# Substitutions in an antibody Fv against a NIPSNAP domain-containing protein

The target is a NIPSNAP domain-containing protein from Actinomycetes.

Target sequence: MIAELRFYTITPGHTQALLDQFTNTSLPLFAKHGIAAGGPWLRRLTKGEQLVYLLEFADEDDRQRRWTAFREDPEWREVVASGAGQVPHVAGSEIVELIR

Starting Fv, numbered sequentially along each chain: VH: EVQLQQSGPELVQPGASVKISCKTSGYTSKNYYMHWVKQSHGKSLEWIGGIYSGNDETSYKQSFKDKATLTVDKSSSTAYMELNSLTSEDSAVYYCATGIGLYWGQGTLVTVSA VL: DILLTQSPAILSVSPGERVSFSCRASQSVSEYLHWFQQRINGSPRLLIEYIDNLVSGIPSRFSGSGSGTDFTLTINSVESEDIADYYCQQFVSGKATFGSGTKLEIK

The two are predicted to dock like this:
């Protein structure tokens, strides 16, 4: 099992906007592609907030297959192309890979 | 298919203003992040600013803060950039793009003649 | 603001050669580093998104790599149609920065 613990640094004042986009768009797309998702959670920092979530994959082949399918999904391409889901709301990101 | 169609070339006098349009089509999403890029002849790309159509929130590069004004008319799916107090240094091709830049307009040539 | 420095300003190579374009950020950009191609008289075209994800429809000879502040675009076998300017771009919090660009010439 491989997990990705993901952190989005939130643009100040954009917490609710990012939560809405994540809940209404990203989570349904993860489910559509069989990617088990945990969260989201908010993490407080000294300065600002992060949106935190966990993705789980059976193995490396499963992760590559599911991420490829997700990235190529026309619904996700619309989010990327429009920029509405992420571009104004995210100031940075971090990915922590976990293996068991 | 997504398209960004910009208004035609402009020939203007110094001190004037110009308003460039960028019409979007082919999106199913009601909201988008539109941004604008300047390219002087033979030079690199320079980001001007962007606007989120969902709430009209704008962001500008500091050097363009007093030069450019970005707006969106959601009813016509058209974004606008107005450049004021034009000088010869504003002569360039101006592009609109959405998101991280998957789609770009064809560019609008602005020529400020002395 | 983040500064993106591309080097060299001009790359001159023969057809079939491997070429690499360098982009250095003044501070970490996480995964928000993208690469564009611009042919003469054309609009920019997205090649690589989020460091290393090849955009659908872009030839597999293009690849991206890097992390932190140092990023590379690679063409593993240059073709004549690759004559263009290449830009890196960082885009976060609704603000973008472009690198200065590298011109690719074919001998």
């Amino acid at each position: 099992m491989i997990a990705e613990l993901r952190f989005y640094t939130i643009t100040p004042g954009h917490t609710q906007a990012l939560l809405d986009q994540f809940t209404n768009t990203s989570l349904p797309l993860f489910a559509k592609h069989g990617i088990a998702a945990g969260g989201p959670w908010l993490r407080r920092l000294t300065k600002g907030e992060q949106l935190v979530y966990l993705l789980e994959f059976a193995d490396e082949d499963d992760r590559q297959r599911r991420w490829t399918a997700f990235r190529e999904d026309p619904e996700w391409r619309e989010v990327v192309a429009s920029g509405a889901g992420q571009v104004p709301h995210v100031a940075g990101s971090e990915i922590v890979e976990l293996i068991r | 298919e997504v398209q960004l169609q910009q208004s035609g070339p402009e020939l203007v006098q110094p001190g004037a203003s110009v308003k460039i349009s960028c019409k979007t089509s082919g999106y199913t999403s009601k909201n988008y992040y539109m941004h604008w890029v300047k390219q002087s002849h033979g030079k690199s790309l320079e980001w001007i600013g962007g606007i989120y159509s969902g709430n009209d929130e704008t962001s500008y590069k500091q050097s363009f803060k007093d030069k450019a004004t970005l707006t969106v008319d959601k009813s016509s799916s058209t974004a606008y950039m107005e450049l004021n107090s034009l000088t010869s240094e504003d002569s360039a091709v101006y592009y609109c793009a959405t998101g991280i830049g998957l789609y770009w307009g064809q560019g609008t040539l602005v020529t400020v003649s002395a | 603001d983040i500064l993106l420095t591309q080097s060299p300003a001009i790359l001159s190579v023969s057809p079939g050669e491997r070429v690499s374009f360098s982009c250095r950020a003044s501070q970490s950009v996480s995964e928000y580093l993208h690469w564009f191609q611009q042919r003469i008289n054309g609009s920019p075209r997205l090649l690589i998104e989020y460091i290393d994800n090849l955009v659908s429809g872009i030839p597999s000879r293009f690849s991206g790599s890097g992390s932190g502040t140092d990023f590379t675009l690679t063409i593993n076998s240059v073709e004549s149609e690759d004559i263009a300017d290449y830009y890196c771009q960082q885009f976060v919090s609704g603000k973008a920065t472009f690198g200065s660009g590298t011109k690719l010439e074919i001998k």

All structures and binding outcomes here are computer predictions, not measurements.

Trial 1. Light Y32F/N53F is predicted to bind more tightly than the starting Fv and becomes the working design. Light Phe32 lies against target Val90, Gly92 and Ser93 as the tyrosine does, so this packing needs no hydroxyl. Light Phe53 keeps the asparagine's contact with target Arg71, and its ring may offer the arginine a broader surface. The contacts do not show which substitution matters more.

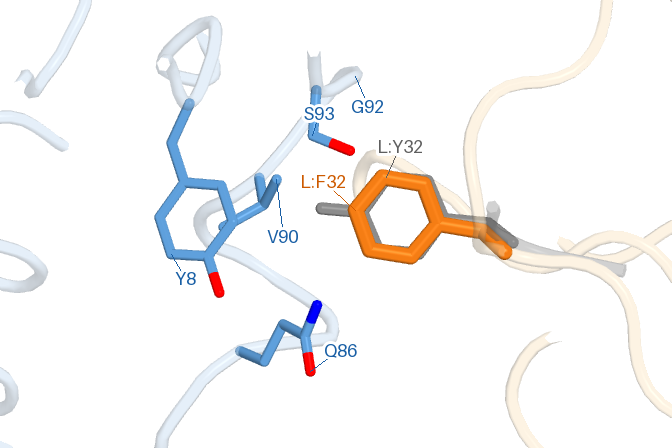
Light Y32F near target Val90, Gly92 and Ser93, with the old side chain in gray, the new one in orange and target residues in blue. In every panel, a dashed line is a polar contact in that particular model; the text follows the consensus of the predictions, so the two can differ.

Trial 2. Heavy N31S/Y52F with light S93F ranks worse. In CDR-L3, light Phe93 trades the serine's hydrogen bonds to target Thr11 and Val90 for a backbone bond to Ala91, and light Gly94 loses its backbone bond to target Val87. The bulky ring may shift the loop. Heavy Phe52 also loses contact with target His89, while heavy position 31 stays peripheral.

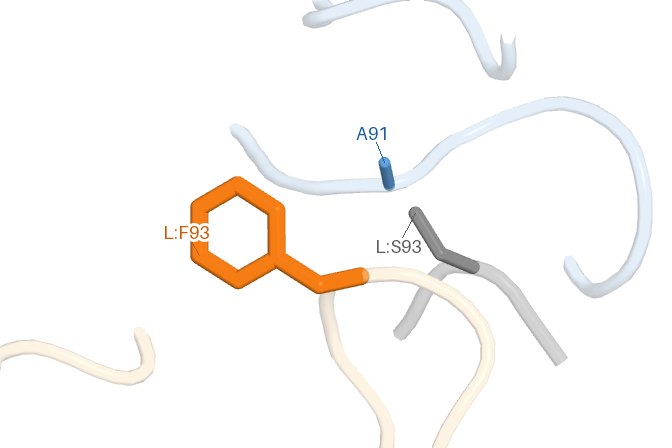
Light S93F beside target Ala91, with the old binder laid onto the new pose.

Trial 3. Heavy Y27E/T28V/Y52F is predicted to impair binding severely. The variant cannot be placed reliably, so only the old contacts are informative. In the working design, heavy Tyr27 and Thr28 hydrogen-bond to target Ala81 and Glu78 on a helix, and heavy Tyr52 rests against target Ala84, Pro88 and His89. A glutamate in place of heavy Tyr27 may both sacrifice ring packing and repel target Glu78.

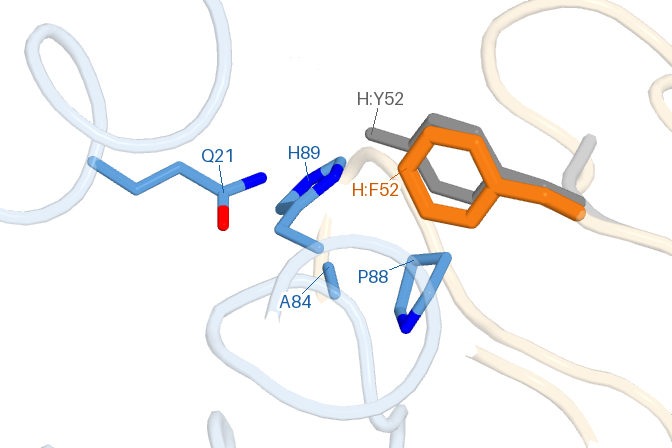
Heavy Y52F laid onto the earlier design's pose, near target Ala84, Pro88 and His89.

Trial 4. Light E31A/F91W ranks far worse. Light Glu31 forms a salt bridge with target Arg6 and both packs against and hydrogen-bonds to target Ser93; alanine offers only a backbone bond to that serine. Neighbouring light Ser30 and Phe32 also lose contacts on the same target strand. Light Trp91 still meets target Val87, so the missing carboxylate is a plausible cause, though the larger ring may contribute.

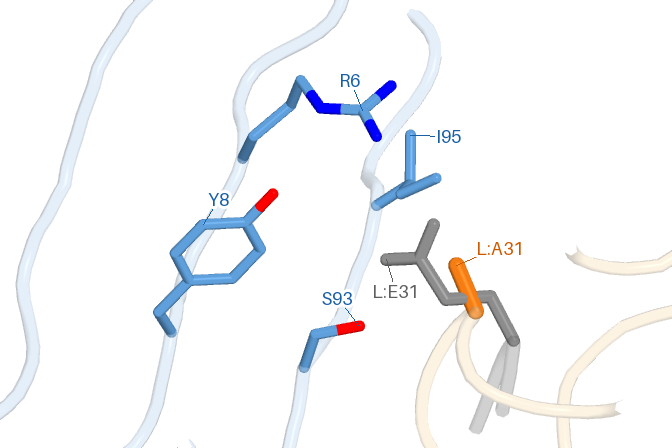
Light E31A with target Arg6, Tyr8 and Ser93.

Trial 5. With heavy T28I and light S93Y, the Fv is predicted to bind more weakly. Heavy Ile28 only grazes target Glu78, to which threonine hydrogen-bonds. Light Tyr93 lies against target Thr11, Val87 and Pro88, but the serine's hydrogen bonds disappear, as does the backbone bond from light Gly94 to target Val87. The added packing apparently cannot replace these polar contacts.

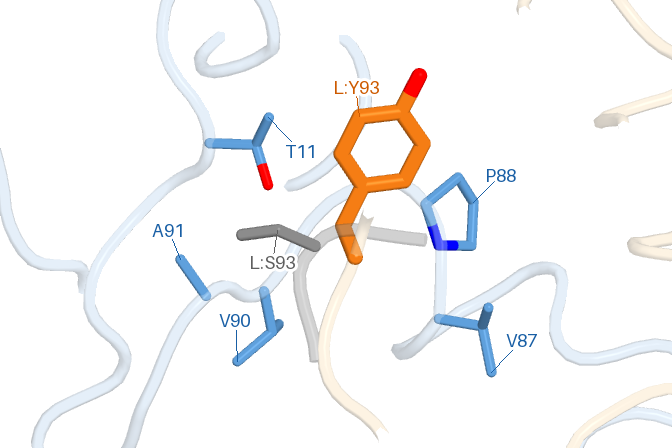
Light S93Y among target Thr11, Val87, Pro88 and Val90.

Trial 6. Light F32Y/D52S ranks worse. The restored light Tyr32 touches the same target residues as phenylalanine. Light Ser52 gives up the aspartate's marginal contact with target Arg71, and heavy Thr28 loses its backbone bond to target Glu78. An unfavorable hydroxyl or a lost charge attraction could be responsible, but the contacts do not settle it.

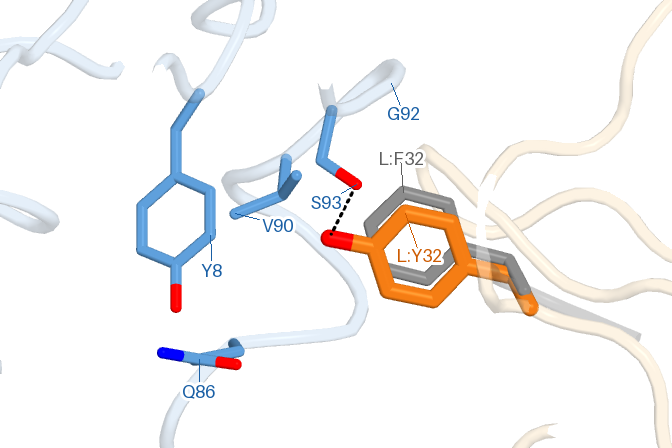
Light F32Y near target Val90, Gly92 and Ser93.

Trial 7. Combining heavy G99I with light S93Q is predicted to impair binding greatly. No dependable pose emerges. In the working design, heavy Gly99 in CDR-H3 pairs backbone to backbone with target Ala81, and light Ser93 does likewise with target Val90. Such close approaches may leave little room for larger side chains.

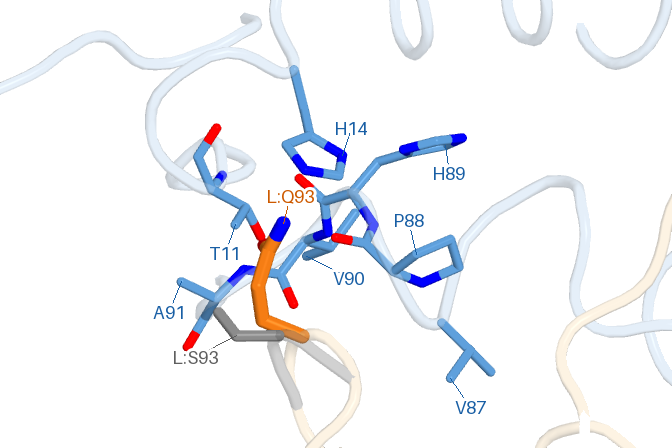
Light S93Q laid onto the earlier design's pose, near target Thr11, Val90 and Ala91.

Trial 8. Heavy Y52N with light S30K ranks far worse. The placement is too uncertain to give new contacts. Asparagine removes the heavy-chain ring that covers target Ala84, Pro88 and His89, while lysine puts a long, charged side chain where light Ser30 bonds to the backbone of target Ser93. Either change could disrupt the fit.

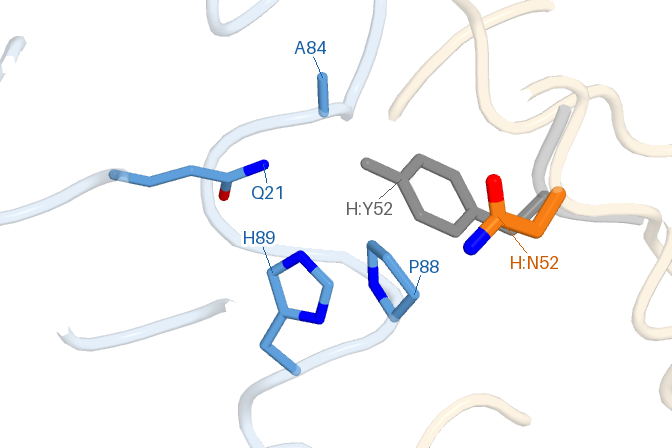
Heavy Y52N laid onto the earlier design's pose, beside target Ala84, Pro88 and His89.

Trial 9. The variant carrying heavy T28I/G99P and light F53Y is predicted to bind much more weakly. Heavy Pro99, which has no amide hydrogen, touches target Ser82 and Gly83 but lacks the glycine's bond to target Ala81. Heavy Ile28 replaces hydrogen bonding to target Glu78 with packing, and heavy Tyr33 loses target Gly83 and Val87. Light Tyr53 stays on target Arg71, which suggests that the damage lies mainly in the heavy chain.

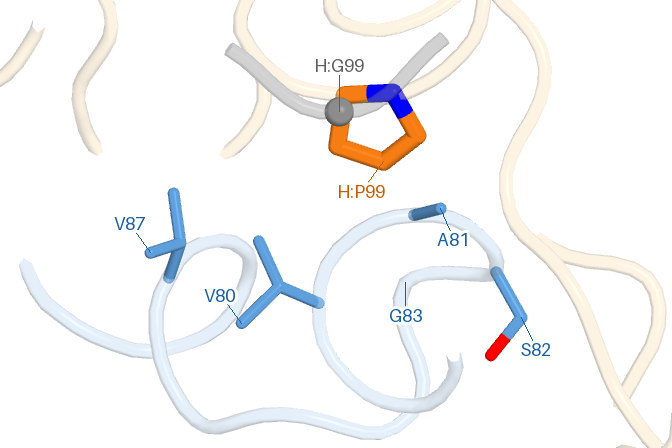
Heavy G99P with target Ala81, Ser82 and Gly83.

Trial 10. Light V92M/S93G is predicted to improve binding, and both substitutions join the working design. Light Met92 takes over the valine's contact with target Ala91. Light Gly93 keeps the backbone bond to target Val90 while shedding the serine's contacts with target Thr11 and Ala91, so these appear dispensable. Glycine may let the loop settle more easily, or the flexible methionine may fit better; their effects are not separated.

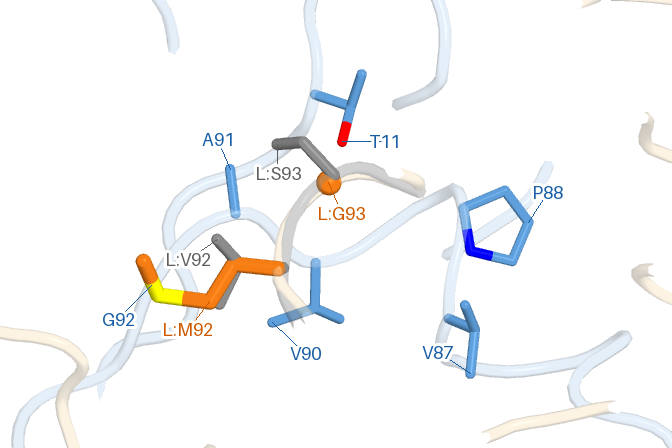
Light V92M/S93G near target Thr11, Val90 and Ala91.

Trial 11. Heavy T28Y/Y33L/Y103W ranks far worse. Heavy Tyr28 loses the threonine's hydrogen bonds to target Glu78, and heavy Trp103 hardly reaches target Ala81, against which tyrosine packs. Heavy Leu33 retains the backbone bond to target Ser82, but neither it nor heavy Tyr52 now contacts target Pro88. The penalty probably reflects a looser hold on both the helix and the following loop.

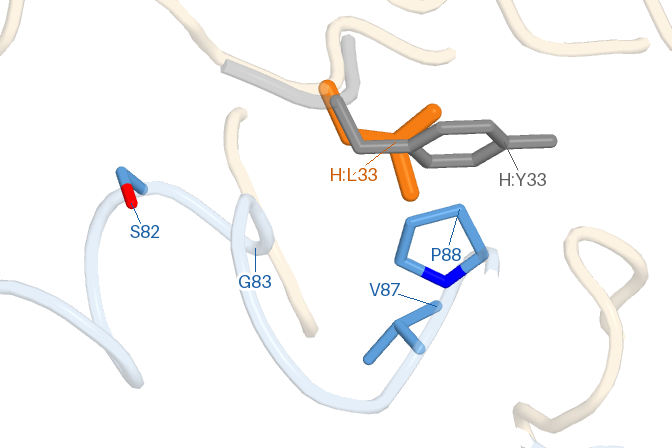
Heavy Y33L with target Ser82, Gly83, Val87 and Pro88.

Trial 12. Heavy S29V with light V55L/F91L ranks better and becomes the working design. Heavy Val29 forgoes the serine's hydrogen bonds to target Glu78 but packs against both Glu78 and Ser82. Light Leu91 stays on target Val87 and adds a backbone bond to target Gln86, which light Phe32 and Tyr50 now also engage. Light Gly93 gains a backbone bond to target Val87, whereas light Leu55 only brushes target Arg77. The smaller side chain at light position 91 may let the target loop approach, though no substitution is tested alone.

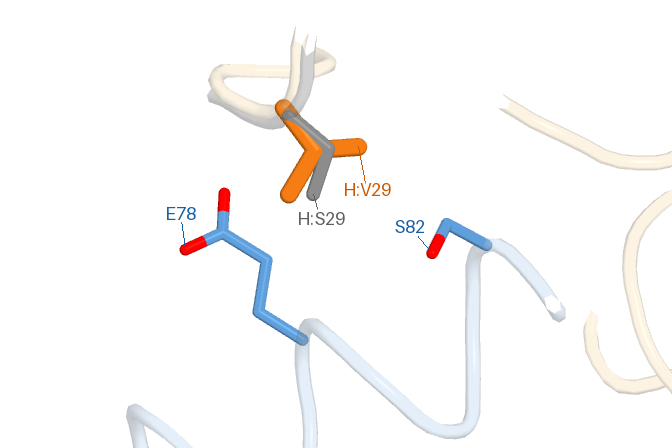
Heavy S29V beside target Glu78 and Ser82.

Trial 13. Together, heavy Y33S and light F32W are predicted to impair binding sharply. Heavy Ser33 preserves the backbone bond to target Ser82 but loses the ring's packing against target Gly83 and Val87. Light Trp32 gains a hydrogen bond to target Ser93 and loses target Gly92, while light Leu91 no longer bonds to target Gln86. Lost packing on one chain and extra bulk on the other may both unsettle the loop.

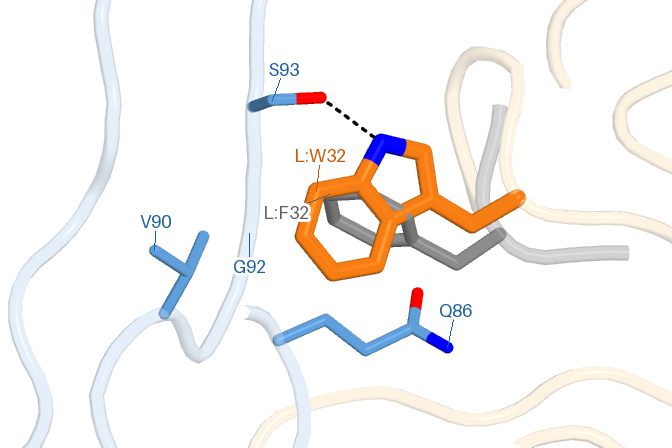
Light F32W among target Gln86, Val90, Gly92 and Ser93.

Trial 14. Heavy Y52F with light G93P is predicted to bind far more weakly. Light Pro93 touches target Ala91 but forfeits the glycine's backbone bonds to target Val87 and Val90, and the bond from light Leu91 to target Gln86 also goes. Heavy Phe52 keeps target Pro88 and His89 and adds Ala84. The rigid proline is the likelier cause, although every trial containing heavy Y52F fares poorly.

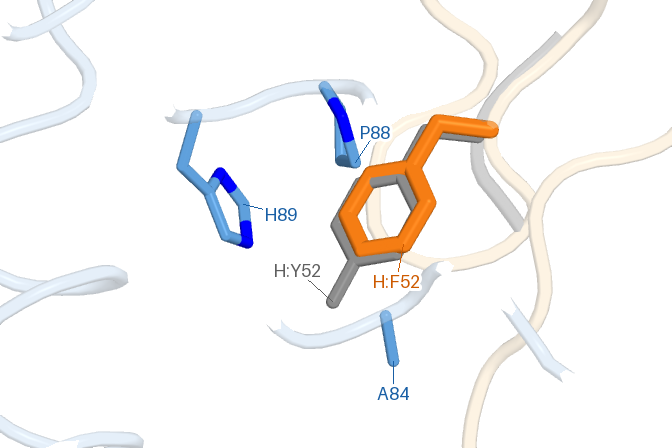
Heavy Y52F near target Ala84, Pro88 and His89.

Trial 15. Heavy Y33F with light M92F ranks worse. Heavy Phe33 holds target Ser82 and Val87 but exchanges Gly83 for Pro88, and light Phe92 meets target Ala91 as methionine does. Light Phe32 and Leu91 both lose their contacts with target Gln86, an indirect change that may explain the decline.

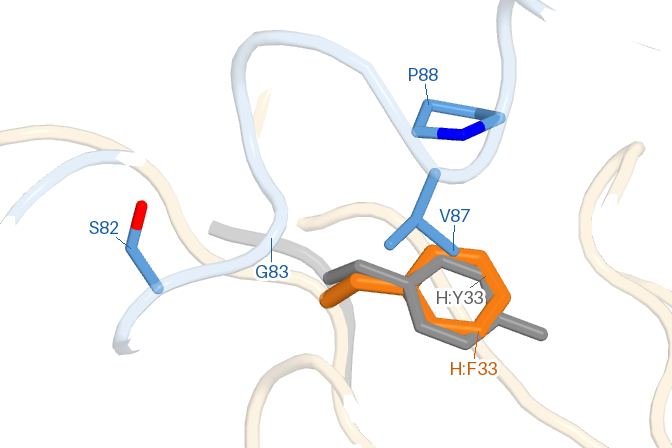
Heavy Y33F with target Ser82, Gly83, Val87 and Pro88.

The best design overall is that of trial 12, which ranks far better than the starting Fv and has a confidently predicted interface. It carries heavy S29V and light Y32F/N53F/V55L/F91L/V92M/S93G.

Final Fv: VH: EVQLQQSGPELVQPGASVKISCKTSGYTVKNYYMHWVKQSHGKSLEWIGGIYSGNDETSYKQSFKDKATLTVDKSSSTAYMELNSLTSEDSAVYYCATGIGLYWGQGTLVTVSA VL: DILLTQSPAILSVSPGERVSFSCRASQSVSEFLHWFQQRINGSPRLLIEYIDFLLSGIPSRFSGSGSGTDFTLTINSVESEDIADYYCQQLMGGKATFGSGTKLEIK

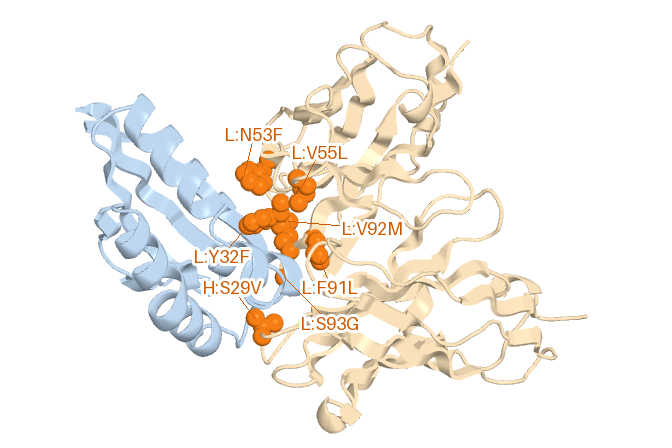
The final complex, with the target in pale blue, the binder in pale orange and side chains that differ from the start as orange spheres.

The predictions favor a binder that follows the target's helix, loop and strand from Glu78 to Ser93, combining backbone hydrogen bonds with close packing. Because every trial combines substitutions, the preferences at single positions are inferences.

On the heavy chain, they favor Tyr27 and Tyr103 against target Ala81, a hydrogen-bonding Thr28 and a compact Val29 at target Glu78, and glycine at position 99. Tyrosines at heavy positions 33 and 52 cover the target loop from Gly83 to His89.

On the light chain, they favor polar Ser30 and acidic Glu31 at target Ser93, Phe32 across target Gln86 and Val90, and acidic Asp52 with aromatic Phe53 at target Arg71. In CDR-L3, aliphatic light Leu91 and Met92 supply packing, while light Gly93 and Gly94 pair with the target backbone.

The predictions disfavor large side chains or proline at heavy position 99 and light position 93, tryptophan at light positions 32 and 91, and replacement of heavy Thr28, Tyr33 or Tyr52. They also argue against removing the charge of light Glu31 or disturbing the contacts around target Gln86.